Client: The target is a Pseudomonas protein of the lysozyme inhibitor LprI family.

Target sequence: MKKILFFAISFALLTQTAYSETGSNSNIDCSIQVDSQGIYECAKKKAKIADKILNEEYRNLKRRISSNYRGEPKLKEDTLKNLANSQNTWIKLRDSNCSLESIEIEKGTQAFETTNNNCIADESQKRTLYLKKLQPVLQ

Starting nanobody: QVQLQESGGGLVQAGGSLRLSCKASGITVSDYIMTWYRQAPGKERELVALIFIDGSTNTVDSVKGRFTISRDNVQNTVYLEMNNLKPEDTAVYYCNALDWNTFREYWGQGTQVTVSS

Here is the predicted structure of the unmutated complex.
Amino acid sequence: MKKILFFAISFALLTQTAYSETGSNSNIDCSIQVDSQGIYECAKKKAKIADKILNEEYRNLKRRISSNYRGEPKLKEDTLKNLANSQNTWIKLRDSNCSLESIEIEKGTQAFETTNNNCIADESQKRTLYLKKLQPVLQ
Amino acid sequence: QVQLQESGGGLVQAGGSLRLSCKASGITVSDYIMTWYRQAPGKERELVALIFIDGSTNTVDSVKGRFTISRDNVQNTVYLEMNNLKPEDTAVYYCNALDWNTFREYWGQGTQVTVSS
């Protein structure tokens, strides 16, 4: 008899969990998120997507350089070294600039991570466009 | 109202071919970065191939030379041509449209590809 009162609370929780899990997470629409948790999750997702696409464009550029300079091994080697140095230096610059943009926000908070991830997404988008513009010059 | 509808999945023997289609409504595919993702059981969803607004394409190393992404602006459809299929290509394949300026995304419901040995 005394234990039955706890089931009313469990009943409400079951209803909540059943609706929030399926399908919604695979199709989260970042254009409609307005609460702090939704904004935080979308900033993480944007940064991950932008970084992934940037890395694929970087690999594509390396492959084209290797193919285009096949007959000129010294030029190929120098070009790939310069590209690697450029990318590594840019990653350090991105991370430092995004830390600077987040400087007044307490680290370890969702607000810090949101600001930092949005910055990473924006900078990675710009870098992707830059690497795509290099294609005509290196051909 | 935006919809992405994948089709062309199914069961195929190793070494076989499939063509996946992603028909879009409510958006124009040439205004978006269109991407095929896949998700094998127990694994994270992974990018497979993408086509930029300018028509340039990129395909991940694991499927390079076997898979080709293309776009038909008249049919408002994106394709994934899959050749020399292997059992490790077994997954649910998802079409994605990404606005590169706002990061607004649209997803299809997915189509199953199963490659038997």

Consultant: Every structure and every gain or loss in binding discussed here is a computational estimate, not a measurement.

Client: Numbering straight along each chain, does W100R reduce binding to the target?

Consultant: Yes, it reduces predicted binding sharply. Trp100, in the binder's CDR3 loop, lies against the target's helical residues Ala50, Ile53, Gln125 and Thr128, and its backbone hydrogen-bonds to Gln125. With arginine, no reliable binding pose emerges. A flexible, charged side chain probably cannot replace that broad ring. The starting design remains the template.

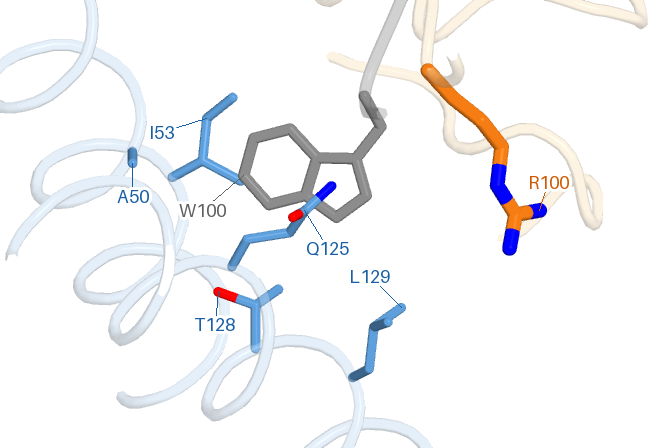
W100R laid onto the template's pose, with the old side chain gray, the new one orange, and target residues including Ile53, Gln125 and Thr128 blue. Dashes in these pictures mark polar contacts in a single prediction; some don't hold up in repeat predictions, and the text doesn't count them.

Client: Would F103E+R104K hurt the binder's grip?

Consultant: Yes, it would be expected to weaken it greatly. In CDR3, Phe103 rests on target Lys46 and Ala50, and Arg104 on target Ser31. The mutant has no dependable placement. Putting a carboxylate where a ring sits may be costly, but the two mutations' effects can't be separated.

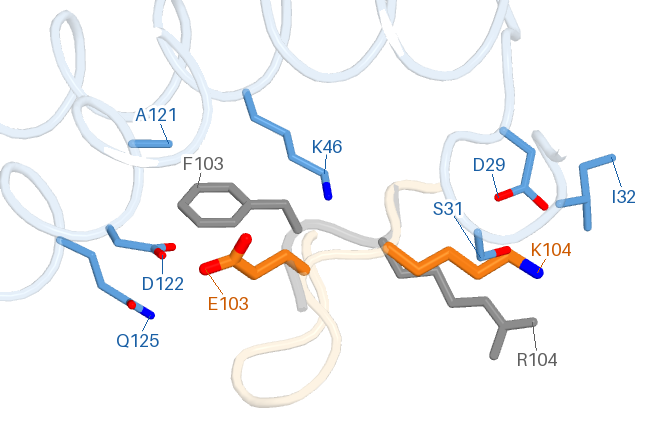
F103E+R104K on the template's pose, near target Asp29, Ser31 and Lys46.

Client: Judge F103Y+E105L: does binding drop?

Consultant: No, predicted binding climbs, and this becomes the template. Tyr103 keeps a ring against target Lys46 and meets Cys30 in place of Ala50. Position 105, also in CDR3, gives up a salt bridge to target Lys45, while its new leucine contacts target Ile28 and Ile49 and pairs backbones with Ile28. A nonpolar side chain plausibly suits those isoleucines, though either mutation could drive the gain.

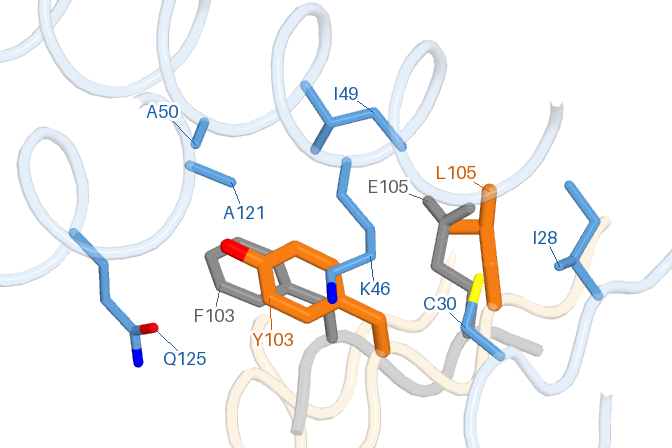
F103Y+E105L with target Ile28, Cys30, Lys46 and Ile49.

Client: What's T102L+Y106R likely to do to binding?

Consultant: Likely diminish it a great deal, according to the prediction. In the template's CDR3, Thr102 touches target Ser31 and Tyr106 leans on the target's loop at Asn27. The mutant's pose is too uncertain to show new contacts or tell which mutation does the damage.

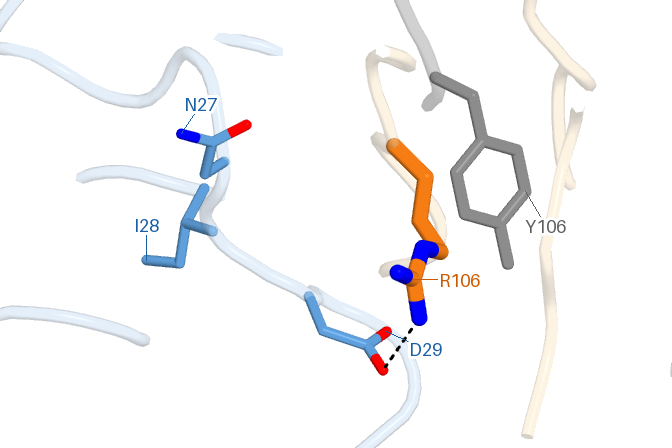
Y106R with target Asn27, Ile28 and Asp29.

Client: Claim: S56K+Y103A is a better binder than the template. Agree or disagree?

Consultant: Disagree; it is predicted to bind far worse, with no convincing pose. Ser56 in CDR2 hydrogen-bonds to target Lys132, so lysine there could bring like charges together. Alanine at 103 removes the ring that sits against target Cys30 and Lys46. Either or both could be responsible.

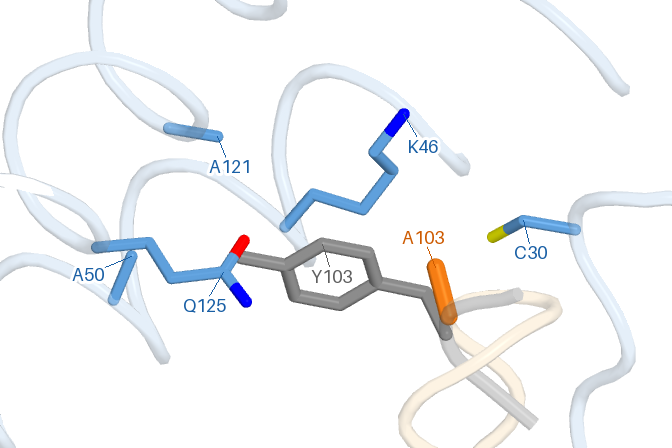
Y103A on the template's pose, near target Cys30, Lys46 and Ala50.

Client: Does S56Y+R104N+Y106I reduce binding?

Consultant: Yes, computed binding falls steeply. Tyr56 hydrogen-bonds to target Glu57 and Asn60 instead of Lys132. In CDR3, Asn104 only grazes the target, losing the salt bridge that the template's Arg104 makes with target Asp29, and Ile106 loses the contact with target Asn27. The new hydrogen bonds apparently don't compensate, and Tyr56 may itself be part of the cost.

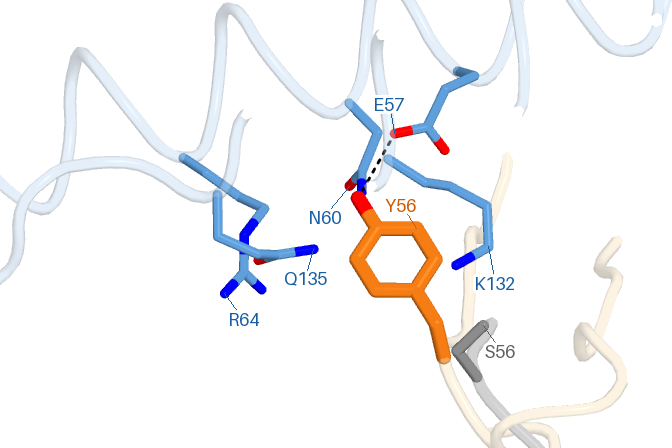
S56Y with target Glu57, Asn60, Lys132 and Gln135.

Client: Would S56F alone hurt the grip?

Consultant: Yes, it would severely weaken the modelled binding, leaving no trustworthy pose. Phenylalanine removes the hydroxyl that bonds to target Lys132 and brings a bulky ring into a polar neighborhood. Since the lysine and tyrosine mutants also fare badly, I suspect position 56 favors something small.

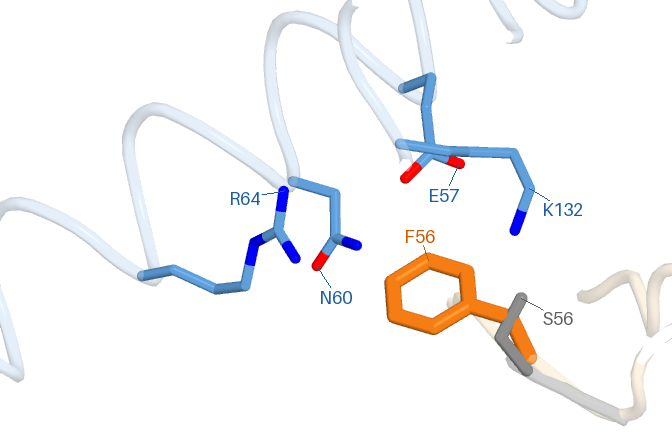
S56F on the template's pose, near target Glu57, Asn60 and Lys132.

Client: Judge R104H: does binding drop?

Consultant: Yes, it drops in the prediction. His104 still touches target Asp29, but the salt bridge is gone, the pose shifts, and binder Asn58 loses its hydrogen bond to target Glu57. Histidine is shorter and mostly neutral, which suggests that arginine's charge and reach matter here.

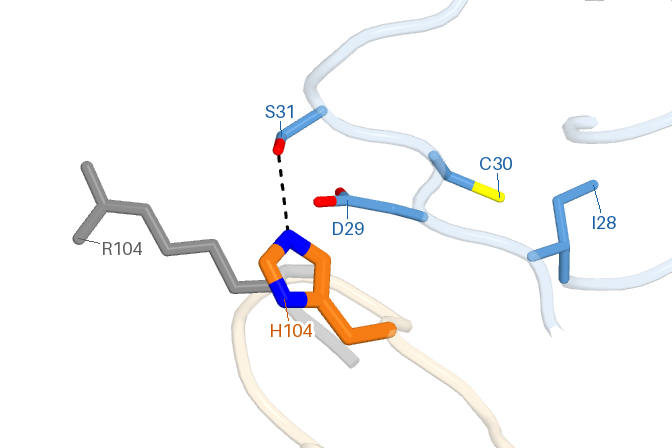
R104H with target Asp29, Cys30 and Ser31.

Client: What's T102V likely to do?

Consultant: Likely enhance binding, by the prediction, so Val102 joins the template. Valine swaps threonine's hydroxyl for a methyl at nearly the same size. Where Thr102 rests on target Ser31, Val102 only brushes Cys30 and Ser31, so its own contacts don't explain the gain. The benefit may be indirect: in the binder's framework, Arg45 now reaches target Asn25, and Trp107 hydrogen-bonds to the backbone of target Ser26.

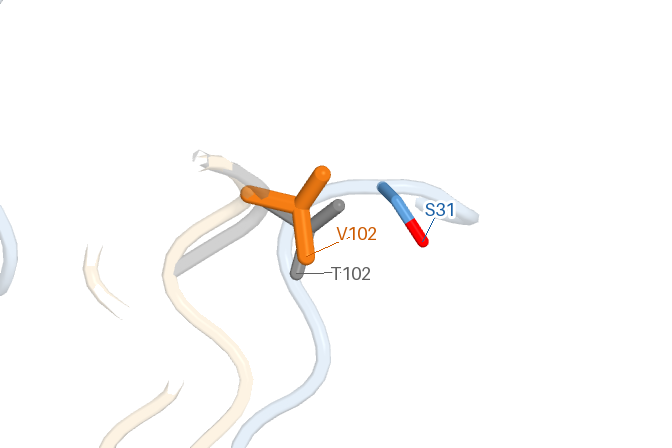
T102V with target Ser31.

Client: Claim: T57L+Y103G+R104K binds better than the template. Agree or disagree?

Consultant: Disagree; expected binding is much worse, and the mutant can't be placed with confidence. Thr57 in CDR2 only skims target Asn60, but Tyr103 nestles against target Cys30, Lys46 and Ile49, and Arg104 bonds to target Asp29 and Ser31. Glycine removes the ring and may loosen CDR3, while lysine keeps the charge with different hydrogen-bonding geometry. No one mutation can be singled out.

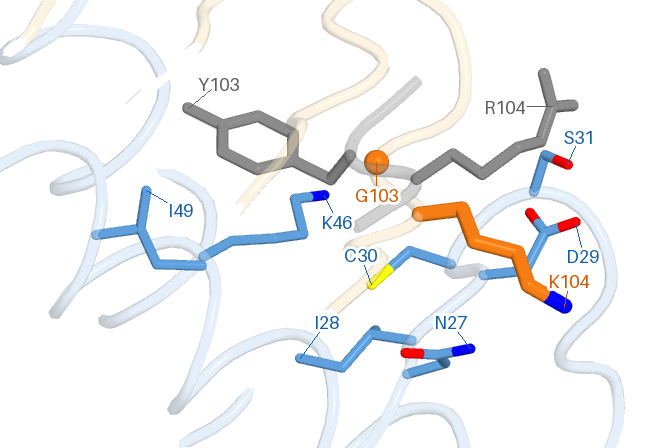
Y103G+R104K on the template's pose, near target Asp29, Cys30, Ser31 and Lys46.

Client: Does W100T reduce binding?

Consultant: Yes, the predicted reduction is large, and no clear pose remains. Threonine is probably too small to span target Ile53, Gln125 and Thr128 as Trp100 does. It is also neutral, so the trouble with replacing this tryptophan seems to go beyond arginine's charge.

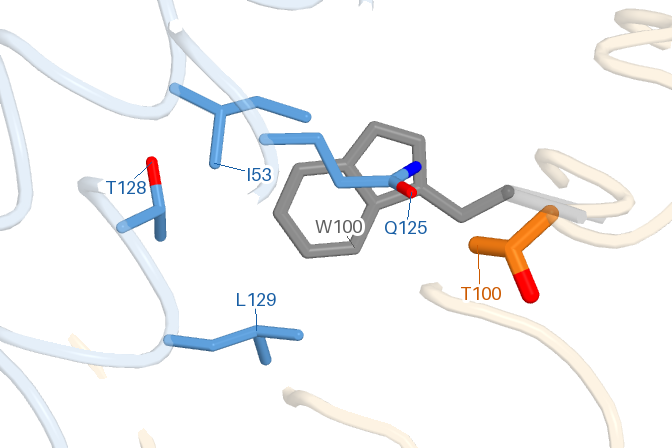
W100T on the template's pose, near target Ile53, Gln125 and Thr128.

Client: Would F52W+I53S+S56G hurt the grip?

Consultant: No, it is predicted to improve it, and all three CDR2 mutations enter the template. Trp52 keeps phenylalanine's contacts with target Ile53, Glu57 and Lys132, adds Thr128, and hydrogen-bonds to Glu57, which a phenyl ring cannot do. Binder position 53 has no lasting contact before or after. Gly56 gives up the hydrogen bond to target Lys132, so that bond looks dispensable here. Elsewhere, binder Tyr103 gains a hydrogen bond to target Gln125. The credit belongs to the combination.

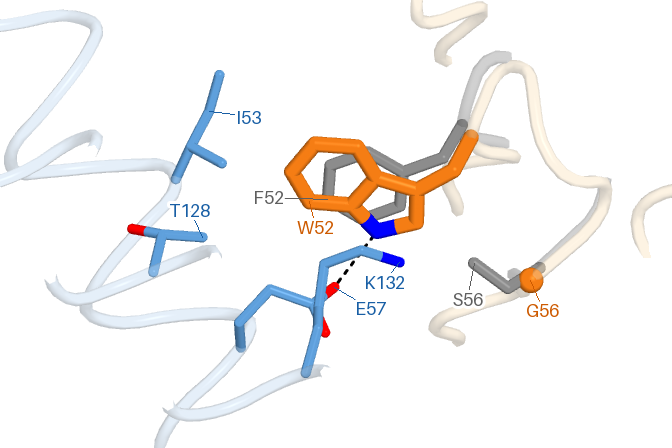
F52W+S56G with target Ile53, Glu57, Thr128 and Lys132.

Client: Judge D54T: does binding drop?

Consultant: Yes, modelled binding drops a long way. Asp54 in CDR2 forms a salt bridge with target Lys132, whereas threonine makes no stable contact. The binder shifts, Trp52 loses its hold on target Glu57, and binder Asn58 loses its bond to the backbone of target Glu56. That charge pair seems to keep CDR2 in position.

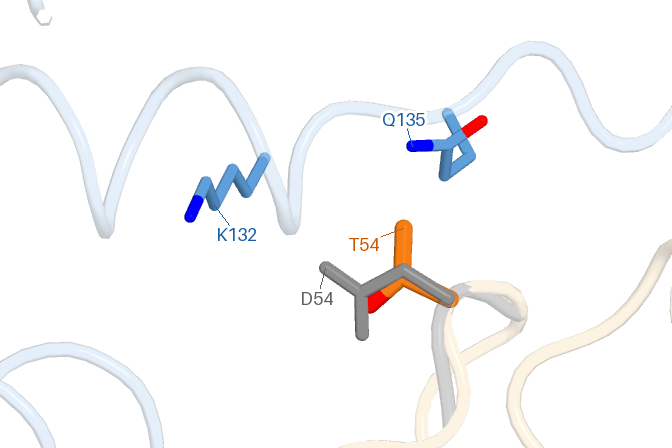
D54T with target Lys132 and Gln135, the template laid onto the mutant's pose.

Client: What's W52R+Y103F+L105Q likely to do?

Consultant: Likely diminish binding heavily; the prediction finds no credible pose. Arg52 removes the ring lying on target Ile53, Phe103 lacks the hydroxyl that can bond to target Gln125, and Gln105 puts a polar group beside target Ile28. Each is a plausible cost, but their shares are unknown.

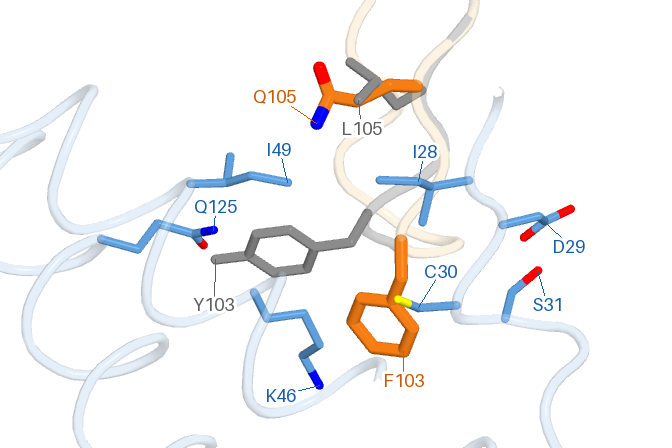
Y103F+L105Q on the template's pose, near target Ile28, Cys30, Lys46 and Gln125.

Client: Claim: W100Y is a better binder than the template. Agree or disagree?

Consultant: Disagree; it is computed to bind far worse and has no settled pose. Tyrosine is aromatic, yet it apparently can't stand in for Trp100 against target Ile53, Gln125 and Thr128. Together with arginine and threonine, that points to the size and shape of tryptophan's double ring.

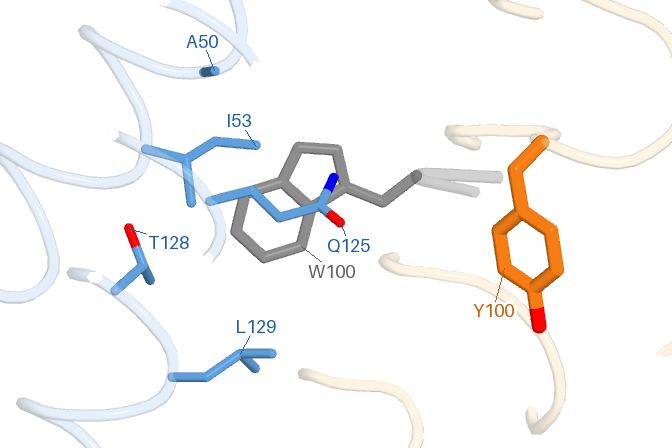
W100Y on the template's pose, near target Ile53, Gln125 and Thr128.

Client: Does L50M+R104P reduce binding?

Consultant: Yes, predicted binding is much weaker. In CDR2, Leu50 hardly reaches target Glu57, while Met50 contacts target Ile53, Glu56 and Glu57. Pro104, however, loses arginine's bonds to target Asp29 and Ser31. The pose moves, and binder Trp100 loses its backbone hydrogen bond to target Gln125. Proline may distort CDR3, though methionine could also contribute to the loss.

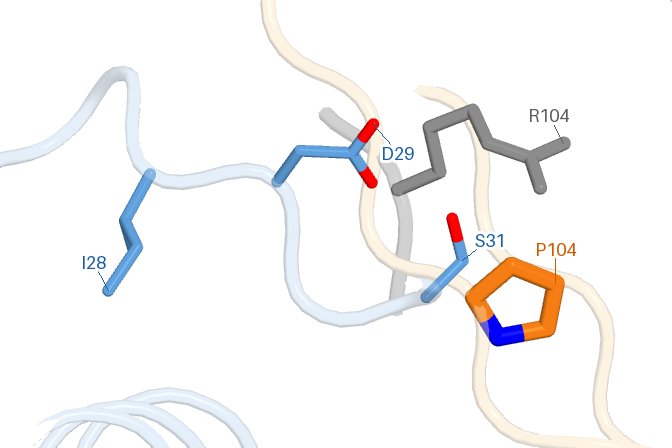
R104P with target Ile28, Asp29 and Ser31.

Client: Would T59K+Y106R hurt the grip?

Consultant: Yes, a major weakening is expected, with no well-defined pose. The backbone of Thr59 in CDR2 hydrogen-bonds to target Arg63, so lysine would add a positive charge near another. Arg106 removes the ring resting on target Asn27. Both mutants carrying Y106R fare poorly, but neither isolates it.

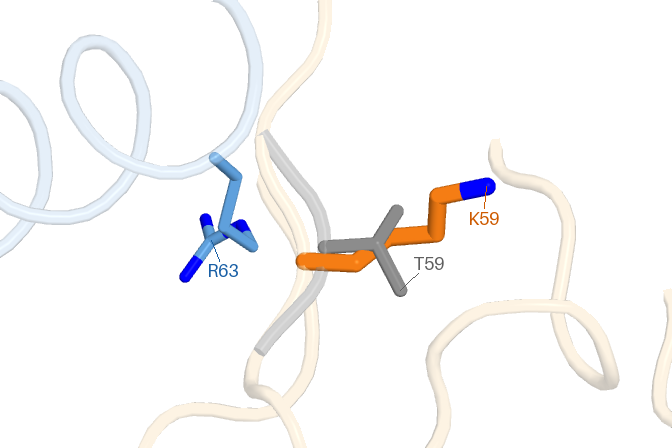
T59K on the template's pose, near target Arg63.

Client: Judge W100Y+R104S+Y106W: does binding drop?

Consultant: Yes, computed binding plunges, and the mutant's placement is unreliable. W100Y is already very damaging alone. Ser104 also cannot form the salt bridge to target Asp29, and whether Trp106 could replace tyrosine against target Asn27 stays unresolved.

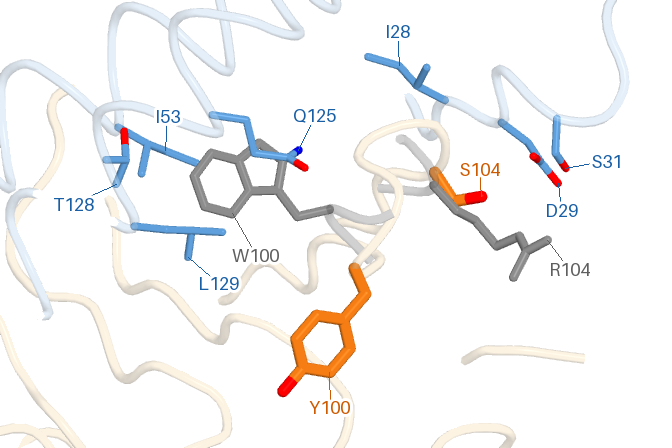
W100Y+R104S on the template's pose, near target Asp29, Ser31, Ile53 and Gln125.

Client: Which design comes out best overall?

Consultant: The one carrying F52W+I53S+S56G+T102V+F103Y+E105L. It is predicted to bind far better than the starting nanobody, with a confidently modelled interface.

Its sequence: QVQLQESGGGLVQAGGSLRLSCKASGITVSDYIMTWYRQAPGKERELVALIWSDGGTNTVDSVKGRFTISRDNVQNTVYLEMNNLKPEDTAVYYCNALDWNVYRLYWGQGTQVTVSS

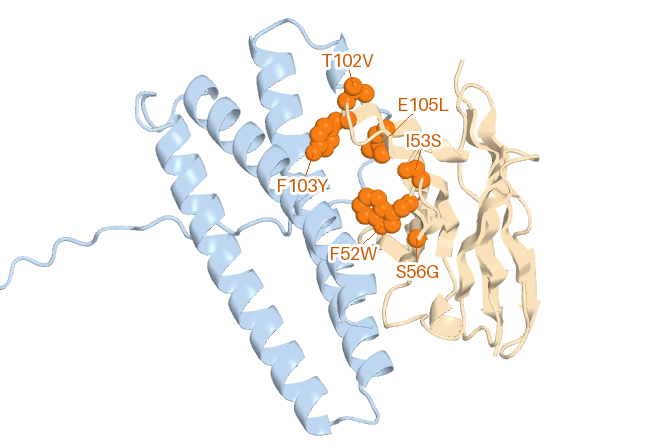
The whole final complex, with the target pale blue, the binder pale orange, and side chains that differ from the start as orange spheres.

Client: What does this target want from a binder?

Consultant: The predictions favor three residues most clearly, each supported by single mutations: Trp100 spread across target Ile53, Gln125 and Thr128, acidic Asp54 paired with target Lys132, and basic Arg104 paired with target Asp29. They also prefer valine to threonine at 102.

With support only from combined mutations, they favor Trp52 against target Ile53 and Glu57, Tyr103 among target Cys30, Lys46 and Gln125, and nonpolar Leu105 on target Ile28. Both rings combine packing with a hydrogen bond, while the backbones of binder residues 103 and 105 pair with those of target Cys30 and Ile28.

They argue for keeping binder position 56 small and, more tentatively, for keeping Tyr106. Avoid replacing Trp100, even with tyrosine, neutralizing position 54 or 104, or adding bulk at 56. Removing the ring at 103 also looks risky.